The target is a BRO-N domain-containing protein from Lactobacillales.

Target sequence: MSEQQAMRVEMWEGHLIRFVDRGGEWEAVAKDVTDALGYRDPNIALRKMPAKYKGTYRVRITSNRAKAPYLQEMLTLKEQGIYRLIMRSNKPAAEAFQDWVFDVLKQLRQGAGLEGFQAFRLLDVQHQKAIMGQLNANLKAPRPADFMKANTIADKAVSNMYGHPKMVKKNAMTPAMLKSRQPVLSDTVELMSVKDRFGLNISISDAVYKKYSNRVADPERGPEP

Starting binder sequence: MDYYEAVKGLNDDELKKFLKKYAKKIRDELKKSKDPEDRLLFKMFLKIAYIFGFDDIYEELLK

Modelled complex:
Amino acid sequence: MSEQQAMRVEMWEGHLIRFVDRGGEWEAVAKDVTDALGYRDPNIALRKMPAKYKGTYRVRITSNRAKAPYLQEMLTLKEQGIYRLIMRSNKPAAEAFQDWVFDVLKQLRQGAGLEGFQAFRLLDVQHQKAIMGQLNANLKAPRPADFMKANTIADKAVSNMYGHPKMVKKNAMTPAMLKSRQPVLSDTVELMSVKDRFGLNISISDAVYKKYSNRVADPERGPEP
Amino acid sequence: MDYYEAVKGLNDDELKKFLKKYAKKIRDELKKSKDPEDRLLFKMFLKIAYIFGFDDIYEELLK
């Protein structure tokens, strides 16, 4: 069944969000978006949504015996519909969810990877905001120094991966370095969160530098997808 | 077991030893517990094993 492959599932904070490819434009299943934002009924939440921002995705249902096959439609949202729904939400998590969804949509438009030599800075700004928000939410008493530590550890680890003798700051990194930095920053923030919650006496930097100690094979291409 | 008290103050080496000794107990008690705090605690131990590269511990927790 060659036509079943227009769907990708991503996870955001325990919510599965389905994305479907509608002729080169990716849309999100409306129920998944409204559930993630805390709405109870997608039909009510979307009642005043302009039709141009909505779509459908059909799944053929074949009934046994006495019934003909029928199509079950799933309501979907285009990027502008997702943005409009998020704009109506007053919840603090809506901004982080918006950043994440647009990140996913950009990755999907660019295929399986992220860009080649092009600057990756816009997508990276969105990832940076999401991870700093995660750190802020996870620490019992977040201070400015905690955010500086997370970024410094990530910058140093990526700089080492790419063979730089002096730490390269994020704003001077190549797109390949920025792509490599995202999982490093995520791991750093997760370890900081766990250390804080358990009261551990672990070294975040030692763990991260050890995990990411190998040099990249081709600095211009970055890690493979 | 009170896992928060058991691991409080542990350094990298002590944490590895604790997880190596108790991985099966952690999995059996926390992974599918009805208490969401227990499942969160399990996920935190899983993250530690993954990021530190404790591969044998990570695989045991996943069983």
């Amino acid at each position: 069944m060659s036509e079943q492959q227009a769907m990708r599932v991503e996870m955001w904070e325990g919510h599965l969000i389905r994305f479907v490819d509608r002729g080169g434009e990716w849309e999100a299943v409306a129920k998944d978006v409204t559930d993630a934002l805390g709405y109870r009924d997608p039909n009510i939440a979307l009642r005043k949504m302009p039709a141009k921002y909505k779509g459908t995705y059909r799944v053929r249902i074949t009934s046994n015996r006495a019934k003909a096959p029928y199509l079950q439609e799933m309501l979907t949202l285009k990027e502008q519909g997702i943005y409009r729904l998020i704009m109506r939400s007053n919840k603090p998590a809506a901004e982080a969810f918006q950043d994440w969804v647009f990140d996913v949509l950009k990755q999907l438009r660019q295929g399986a990877g992220l860009e080649g030599f092009q600057a990756f800075r816009l997508l990276d700004v969105q990832h940076q905001k999401a991870i700093m928000g995660q750190l802020n939410a996870n620490l019992k008493a977040p201070r400015p120094a905690d955010f500086m530590k997370a970024n410094t550890i990530a910058d140093k680890a990526v700089s080492n991966m790419y063979g730089h003798p002096k730490m390269v700051k994020k704003n001077a990194m190549t797109p390949a370095m920025l792509k490599s930095r995202q999982p490093v920053l995520s791991d750093t923030v997760e370890l900081m969160s766990v250390k804080d919650r358990f009261g551990l006496n672990i070294s975040i930097s030692d763990a991260v530098y050890k995990k990411y100690s190998n040099r990249v094979a081709d600095p211009e291409r970055g890690p493979e997808p | 077991m009170d896992y928060y008290e058991a691991v409080k103050g542990l350094n990298d080496d002590e944490l590895k030893k604790f997880l190596k000794k108790y991985a099966k107990k952690i999995r059996d008690e926390l992974k599918k517990s009805k208490d969401p705090e227990d499942r969160l605690l399990f996920k935190m131990f899983l993250k530690i094993a993954y990021i530190f590269g404790f591969d044998d511990i990570y695989e045991e927790l996943l069983k």

All structures and binding outcomes described here come from computation rather than measurement.

The first mutant of the binder, E37W/F52L, is predicted to be highly unfavorable for binding. Both positions lie in the binder's third helix. In the starting design, E37 forms a salt bridge with target R197, and F52 rests against target L191, I202 and A207. Tryptophan removes the negative charge, while leucine offers the hydrophobic patch less surface than an aromatic ring. The mutant cannot be placed reliably on the target, and either change could be responsible. The starting design remains the parent sequence, the best design so far, on which the next mutant is built.

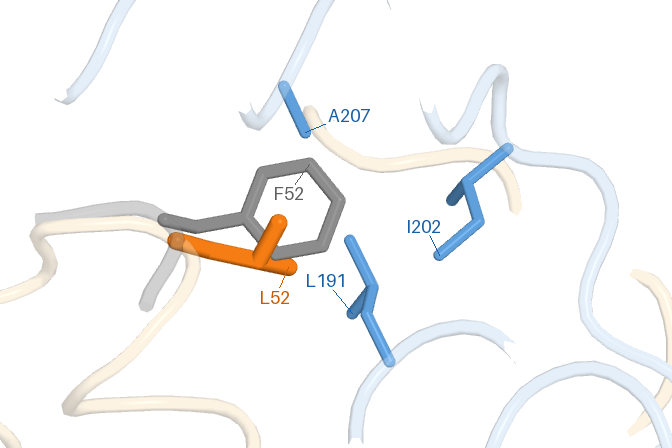
Binder mutation F52L beside target L191, I202 and A207, with the old side chain in gray, the new one in orange and target residues in blue. Each close-up shows one of several predicted models, with close polar atoms joined by dashes; the discussion ignores those that don't recur across predictions.

When introduced into this binder, V7L/F52R severely impairs predicted binding. Binder V7, in the first helix, touches target F198 and L200, and leucine keeps its nonpolar character while adding bulk. Arginine at position 52 brings a charge to the hydrophobic patch around target L191. No dependable complex emerges. The cost of burying a charge is a plausible reason, although crowding at position 7 could also contribute.

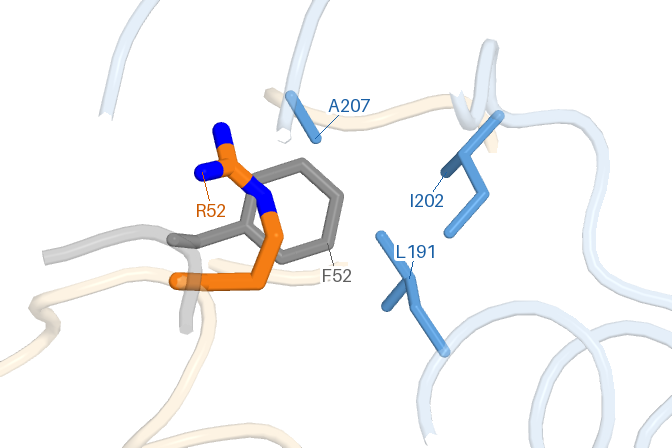
Binder mutation F52R with target L191, I202 and A207.

The I51F variant is expected to keep roughly the affinity of the parent sequence. From the binder's third helix, I51 lies against target D187 and L191. Phenylalanine retains both neighbors and also reaches target K211, while elsewhere binder D12 loses its contact with target I202 and its hydrogen bond to the backbone of target S203. The site seems to have room for a larger nonpolar group without rewarding it, and I51 stays.

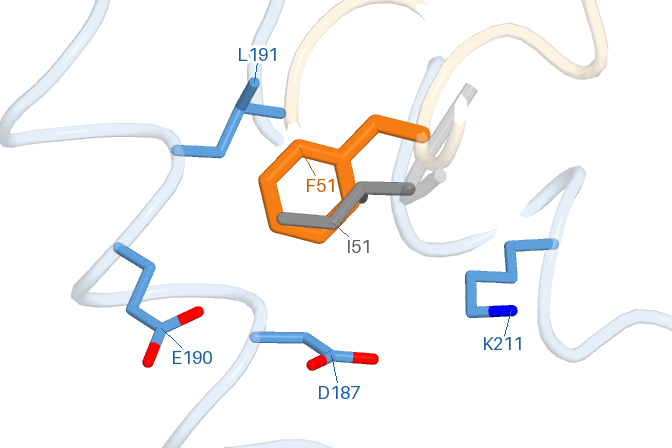
Binder mutation I51F among target D187, E190, L191 and K211.

With G9K/M44L, predicted binding goes down sharply. Binder G9 sits in the loop after the first helix and makes a backbone-to-backbone hydrogen bond with target G199. Binder M44, in the third helix, lies across target V194, R197 and F198. The mutant has no well-defined position on the target. Glycine can adopt backbone angles that are costly for lysine, and branched leucine fits spaces differently from flexible methionine, so both mutations are suspects.

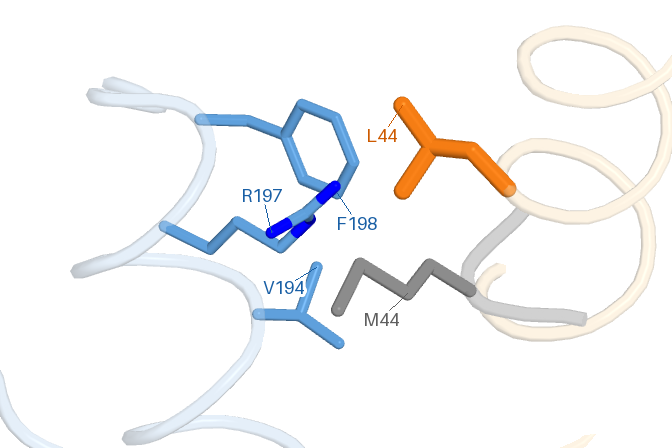
Binder mutation M44L with target V194, R197 and F198.

The modelled grip of the E37W variant on the target loosens greatly. Tested alone, this mutation is enough to leave the binder without a reliable bound arrangement. Tryptophan cannot replace the salt bridge to target R197, which suggests that the charge pair matters, or that the large ring does not fit. It also means that the first mutant tells us little about F52L.

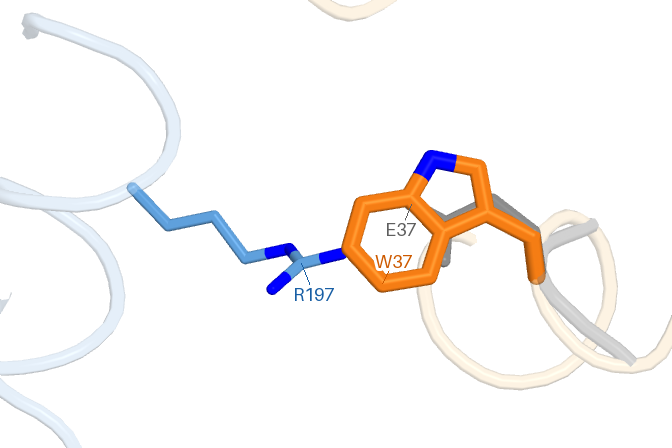
Binder mutation E37W near target R197, with the variant overlaid on the parent's pose.

I51E/F52K is computed to be strongly unfavorable for binding. In the parent sequence, these adjacent hydrophobic residues cover target L191 and its surroundings. Both now carry charges, and the glutamate would sit near the acidic target residues D187 and E190. No convincing complex is found. Lost hydrophobic burial and charge repulsion are reasonable explanations, though their shares cannot be separated.

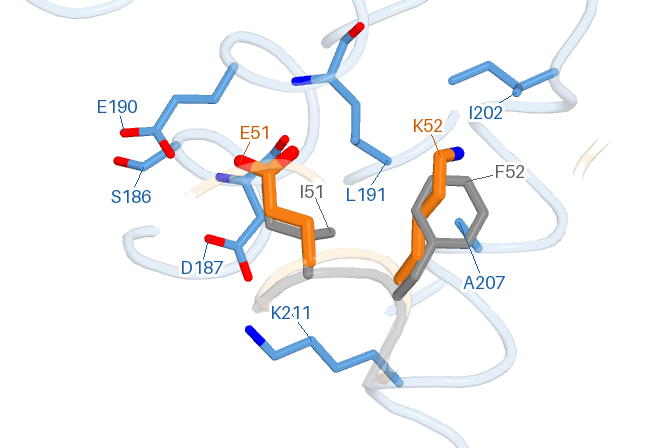
Binder mutations I51E/F52K overlaid on the parent's pose, with target residues including D187, E190, L191, I202 and A207.

Introducing K8F/M44F greatly impairs predicted binding to the target. Binder K8, in the loop, only grazes target F198 and G199, whereas binder M44 is close against the target helix bearing V194, R197 and F198. The mutant finds no trustworthy placement. A rigid ring at position 44 may be too bulky, but exchanging a charged loop residue for an aromatic one could also be harmful.

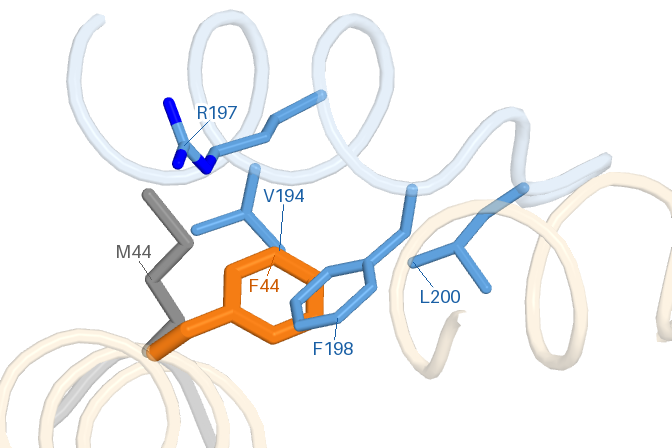
Binder mutation M44F overlaid on the parent's pose, beside target V194, R197, F198 and L200.

The G9L/D12I variant is expected to lose much of its affinity for the target. Binder D12, in the second helix, touches target I202 and hydrogen bonds to the backbone of target S203, and an isoleucine side chain cannot form hydrogen bonds. The bound arrangement becomes uncertain. Since I51F loses those D12 contacts at little predicted cost, suspicion leans toward replacement of the loop glycine, although this pair does not isolate it.

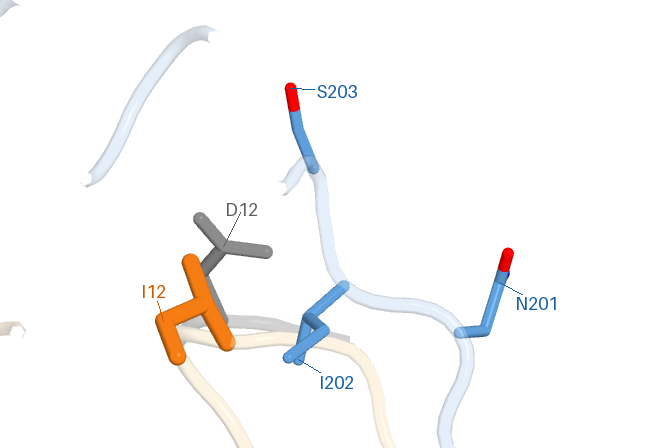
Binder mutation D12I overlaid on the parent's pose, with target N201, I202 and S203.

With M44S, predicted binding goes up. Where methionine spans target V194, R197 and F198, the much smaller serine touches only F198, and binder L40, one helical turn away, now settles against target R197. One reading is that a short side chain lets the two helices seat together more comfortably. This would fit the poor results of the pairs containing M44L and M44F, and it shows that a residue can touch less of the target while the design improves. M44S joins the parent sequence.

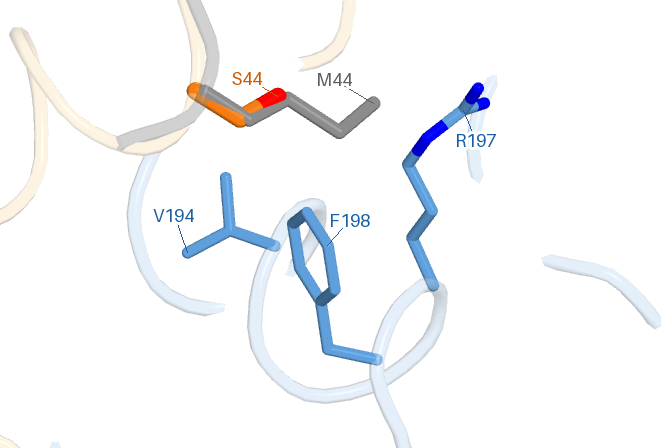
Binder mutation M44S with target V194, R197 and F198.

The computed grip of the K47E/I51Y variant loosens drastically. Binder K47, in the third helix, lies against target E190, so glutamate would put like charges side by side. Tyrosine at position 51 resembles the phenylalanine tolerated earlier, but adds a hydroxyl that needs room and a polar partner. The mutant has no clear binding mode. Repulsion from this acidic part of the target is a likely contributor, without excluding a role for the tyrosine.

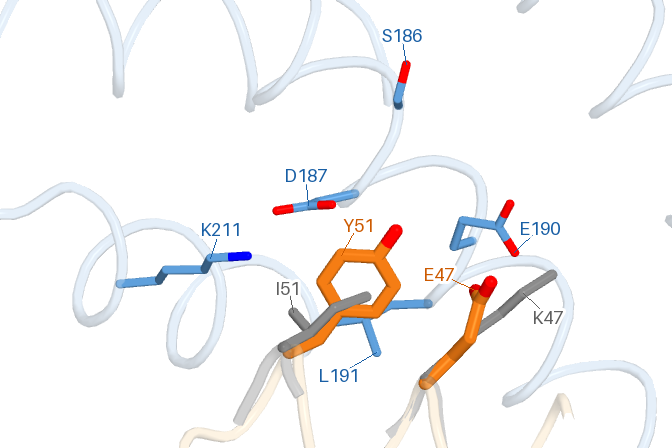
Binder mutations K47E/I51Y overlaid on the parent's pose, with target S186, D187, E190, L191 and K211.

L10E/L40F is predicted to be very unfavorable for binding. Binder L10 pairs its backbone with that of target N201, and binder L40 supplies the recently gained contact with target R197. No reliable complex forms in the model. Phenylalanine may crowd the arginine, or glutamate may unsettle the binder's loop, and this mutant cannot distinguish the two.

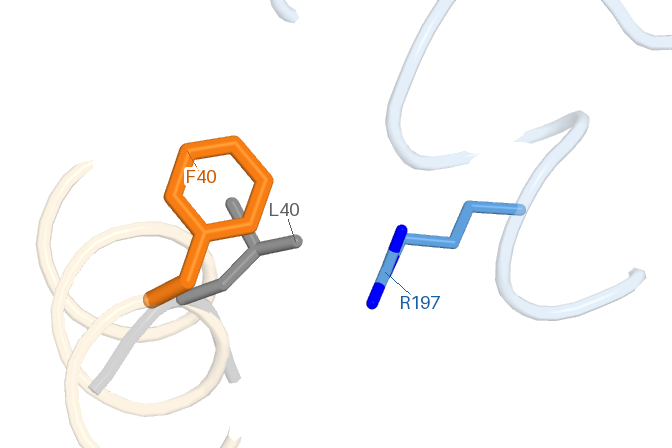
Binder mutation L40F overlaid on the parent's pose, next to target R197.

When introduced into the parent sequence, L10K/K47A improves predicted binding. Binder K10 keeps the backbone hydrogen bond with target N201, an interaction that does not directly involve the side chain. Binder A47 still touches target E190, and binder I51 now reaches E190 too, while binder D12 gives up its hold on target I202 and S203. A positive charge at position 47 is evidently dispensable, and alanine may allow a snugger fit, but the gain belongs to the pair. Both mutations are carried forward alongside M44S.

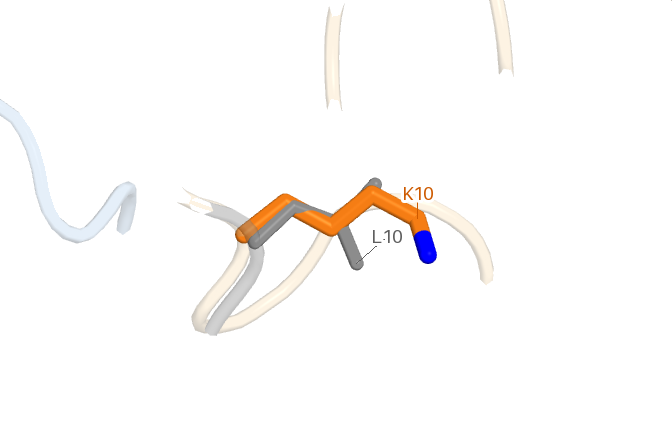
Binder mutation L10K, with the old binder overlaid on the new pose and no target residue near enough to draw.

The Y58F variant is predicted to lose affinity for the target. Binder Y58, in the fourth helix, has no consistent contact with the target. Phenylalanine lacks only the hydroxyl and is modelled against target L16, outside the usual binding patch. That added contact does not explain the decline, and Y58 is retained.

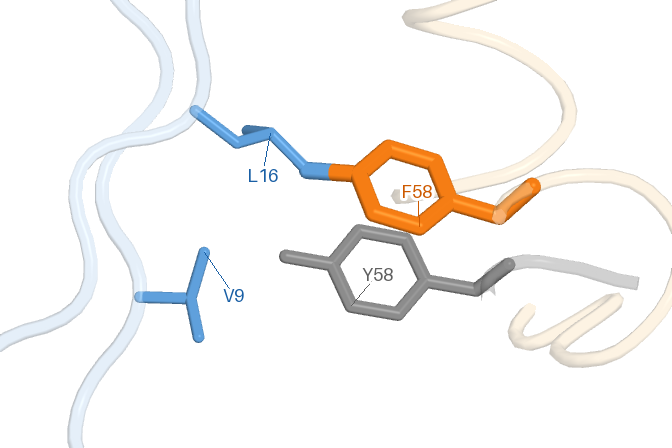
Binder mutation Y58F with target V9 and L16.

For F45L, computed binding goes down steeply. Binder F45, in the third helix, presses against target F198, whereas leucine scarcely reaches it. Both side chains are hydrophobic, so the loss suggests that this position needs the reach or flat face of the aromatic ring.

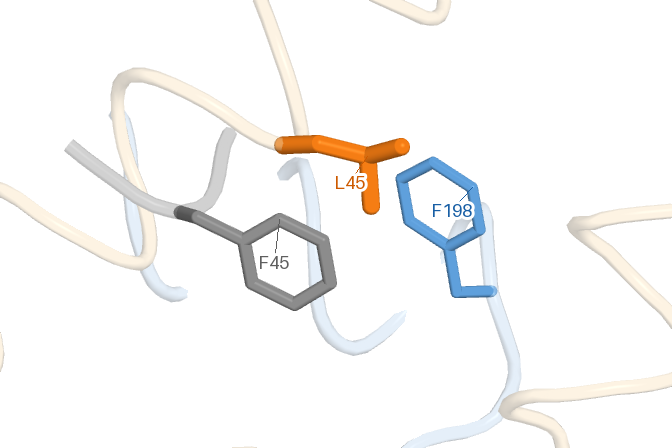
Binder mutation F45L beside target F198.

The predicted grip of the N11Y variant on the target becomes far looser. Binder N11 is a loop residue that only brushes target N201 and I202, yet with tyrosine there the complex is no longer well defined. Such light contacts do not account for the result. Asparagine often stabilizes turns and the starts of helices, so it may help shape the neighboring backbone that pairs with the target.

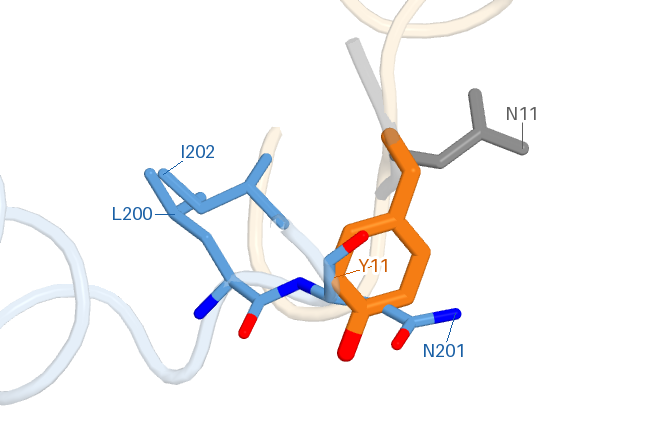
Binder mutation N11Y overlaid on the parent's pose, with target L200, N201 and I202.

Y3H is modelled as highly unfavorable for binding. Binder Y3, in the first helix, makes only a glancing contact with target F198, and the histidine mutant cannot be positioned with confidence. Again the direct contacts offer little explanation. The smaller, more polar ring may provide less support for the binder's own fold.

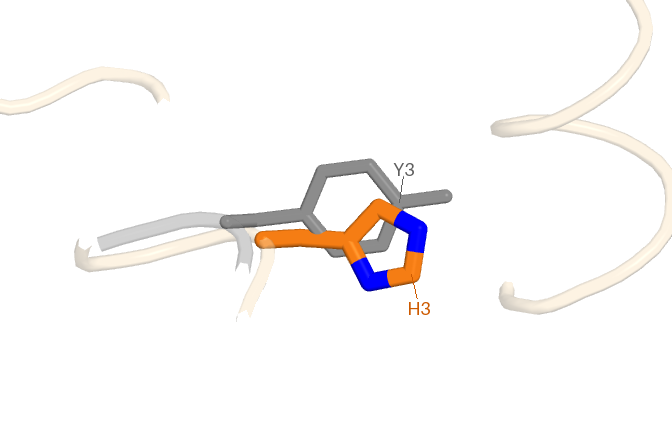
Binder mutation Y3H overlaid on the parent's pose, with no target residue close enough to show.

Introducing I48A severely impairs computed binding. Binder I48, in the third helix, sits against target V194 in the middle of the hydrophobic surface, and the alanine mutant has no dependable placement. Trimming this side chain probably leaves a cavity. Small residues appear in improved designs at positions 44 and 47, but that lesson does not extend to position 48.

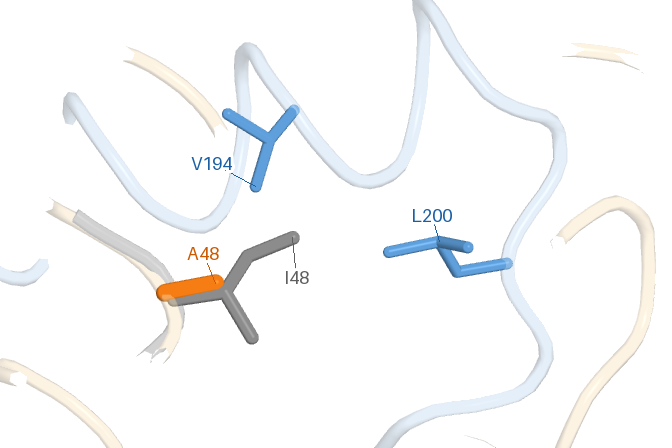
Binder mutation I48A overlaid on the parent's pose, with target V194 and L200.

The D12E/L41I variant is predicted to gain a great deal of affinity for the target. In the parent sequence, D12 only skims target N201 and I202. The longer glutamate does the same and also just reaches target K210. At binder position 41, in the third helix, isoleucine keeps leucine's contact with target F198. Attraction to the lysine or a better fit against the ring could help, but these modest changes do not explain so large a gain, and neither mutation is tested alone. Both are kept.

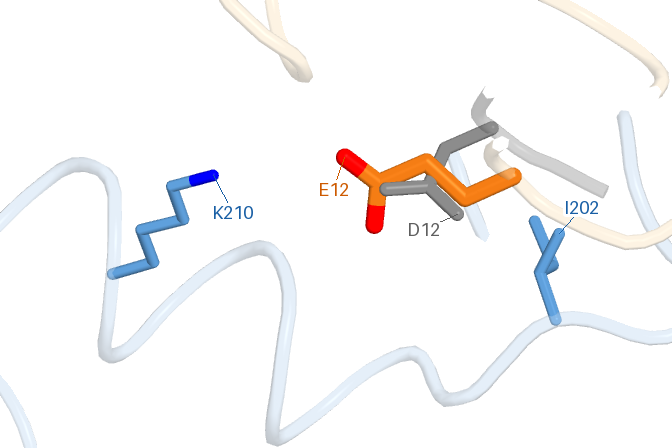
Binder mutation D12E with target I202 and K210.

The best design overall therefore carries L10K/D12E/L41I/M44S/K47A. Its interface is modelled with confidence, and its predicted binding is far better than that of the starting design.

Final binder sequence: MDYYEAVKGKNEDELKKFLKKYAKKIRDELKKSKDPEDRLIFKSFLAIAYIFGFDDIYEELLK

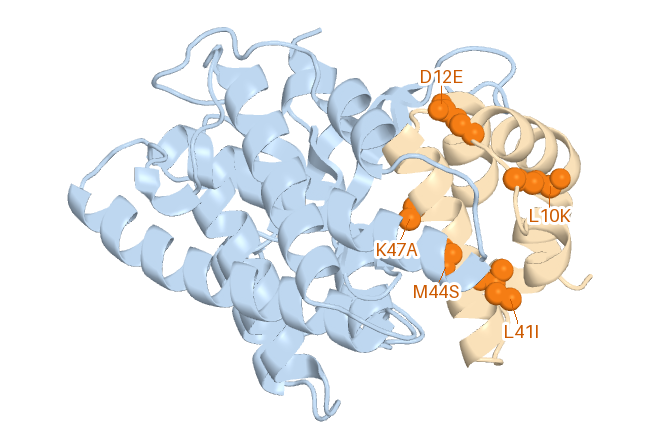
The whole final complex, with the target in pale blue, the binder in pale orange and side chains that differ from the start as orange spheres.

The predictions favor a binder that covers the target's hydrophobic surface from L191 through V194 to F198, along with nearby L200, I202 and A207. Binder Y4, V7, I41 and F45 surround target F198, with an aromatic ring preferred over leucine at position 45. Binder V7 and L15 cover target L200, and binder position 48 needs a substantial nonpolar side chain against target V194. Binder I51 and F52 cover the region around target L191. Position 51 accepts phenylalanine as well as isoleucine, while every mutant with a charge at 51 or 52 fares badly, always with two mutations present.

Between these larger groups, the favored binder has small residues: S44, which in the final complex touches target V194 and F198 and hydrogen bonds to target R197, and A47 opposite target E190. Binder L40 also rests on target R197. Glutamate is preferred over tryptophan at binder position 37, although its salt bridge is not among the final contacts. In the binder's loop, G9 and K10 form backbone hydrogen bonds with target G199 and N201. K10 is favored together with A47, and E12 together with I41.

The predictions argue against shrinking binder F45 or I48 and, less directly, against bulk at position 44, a negative charge facing target D187 and E190, or replacing binder G9. They also favor keeping binder Y3, N11 and Y58, because a residue that hardly meets the target is not necessarily free to change.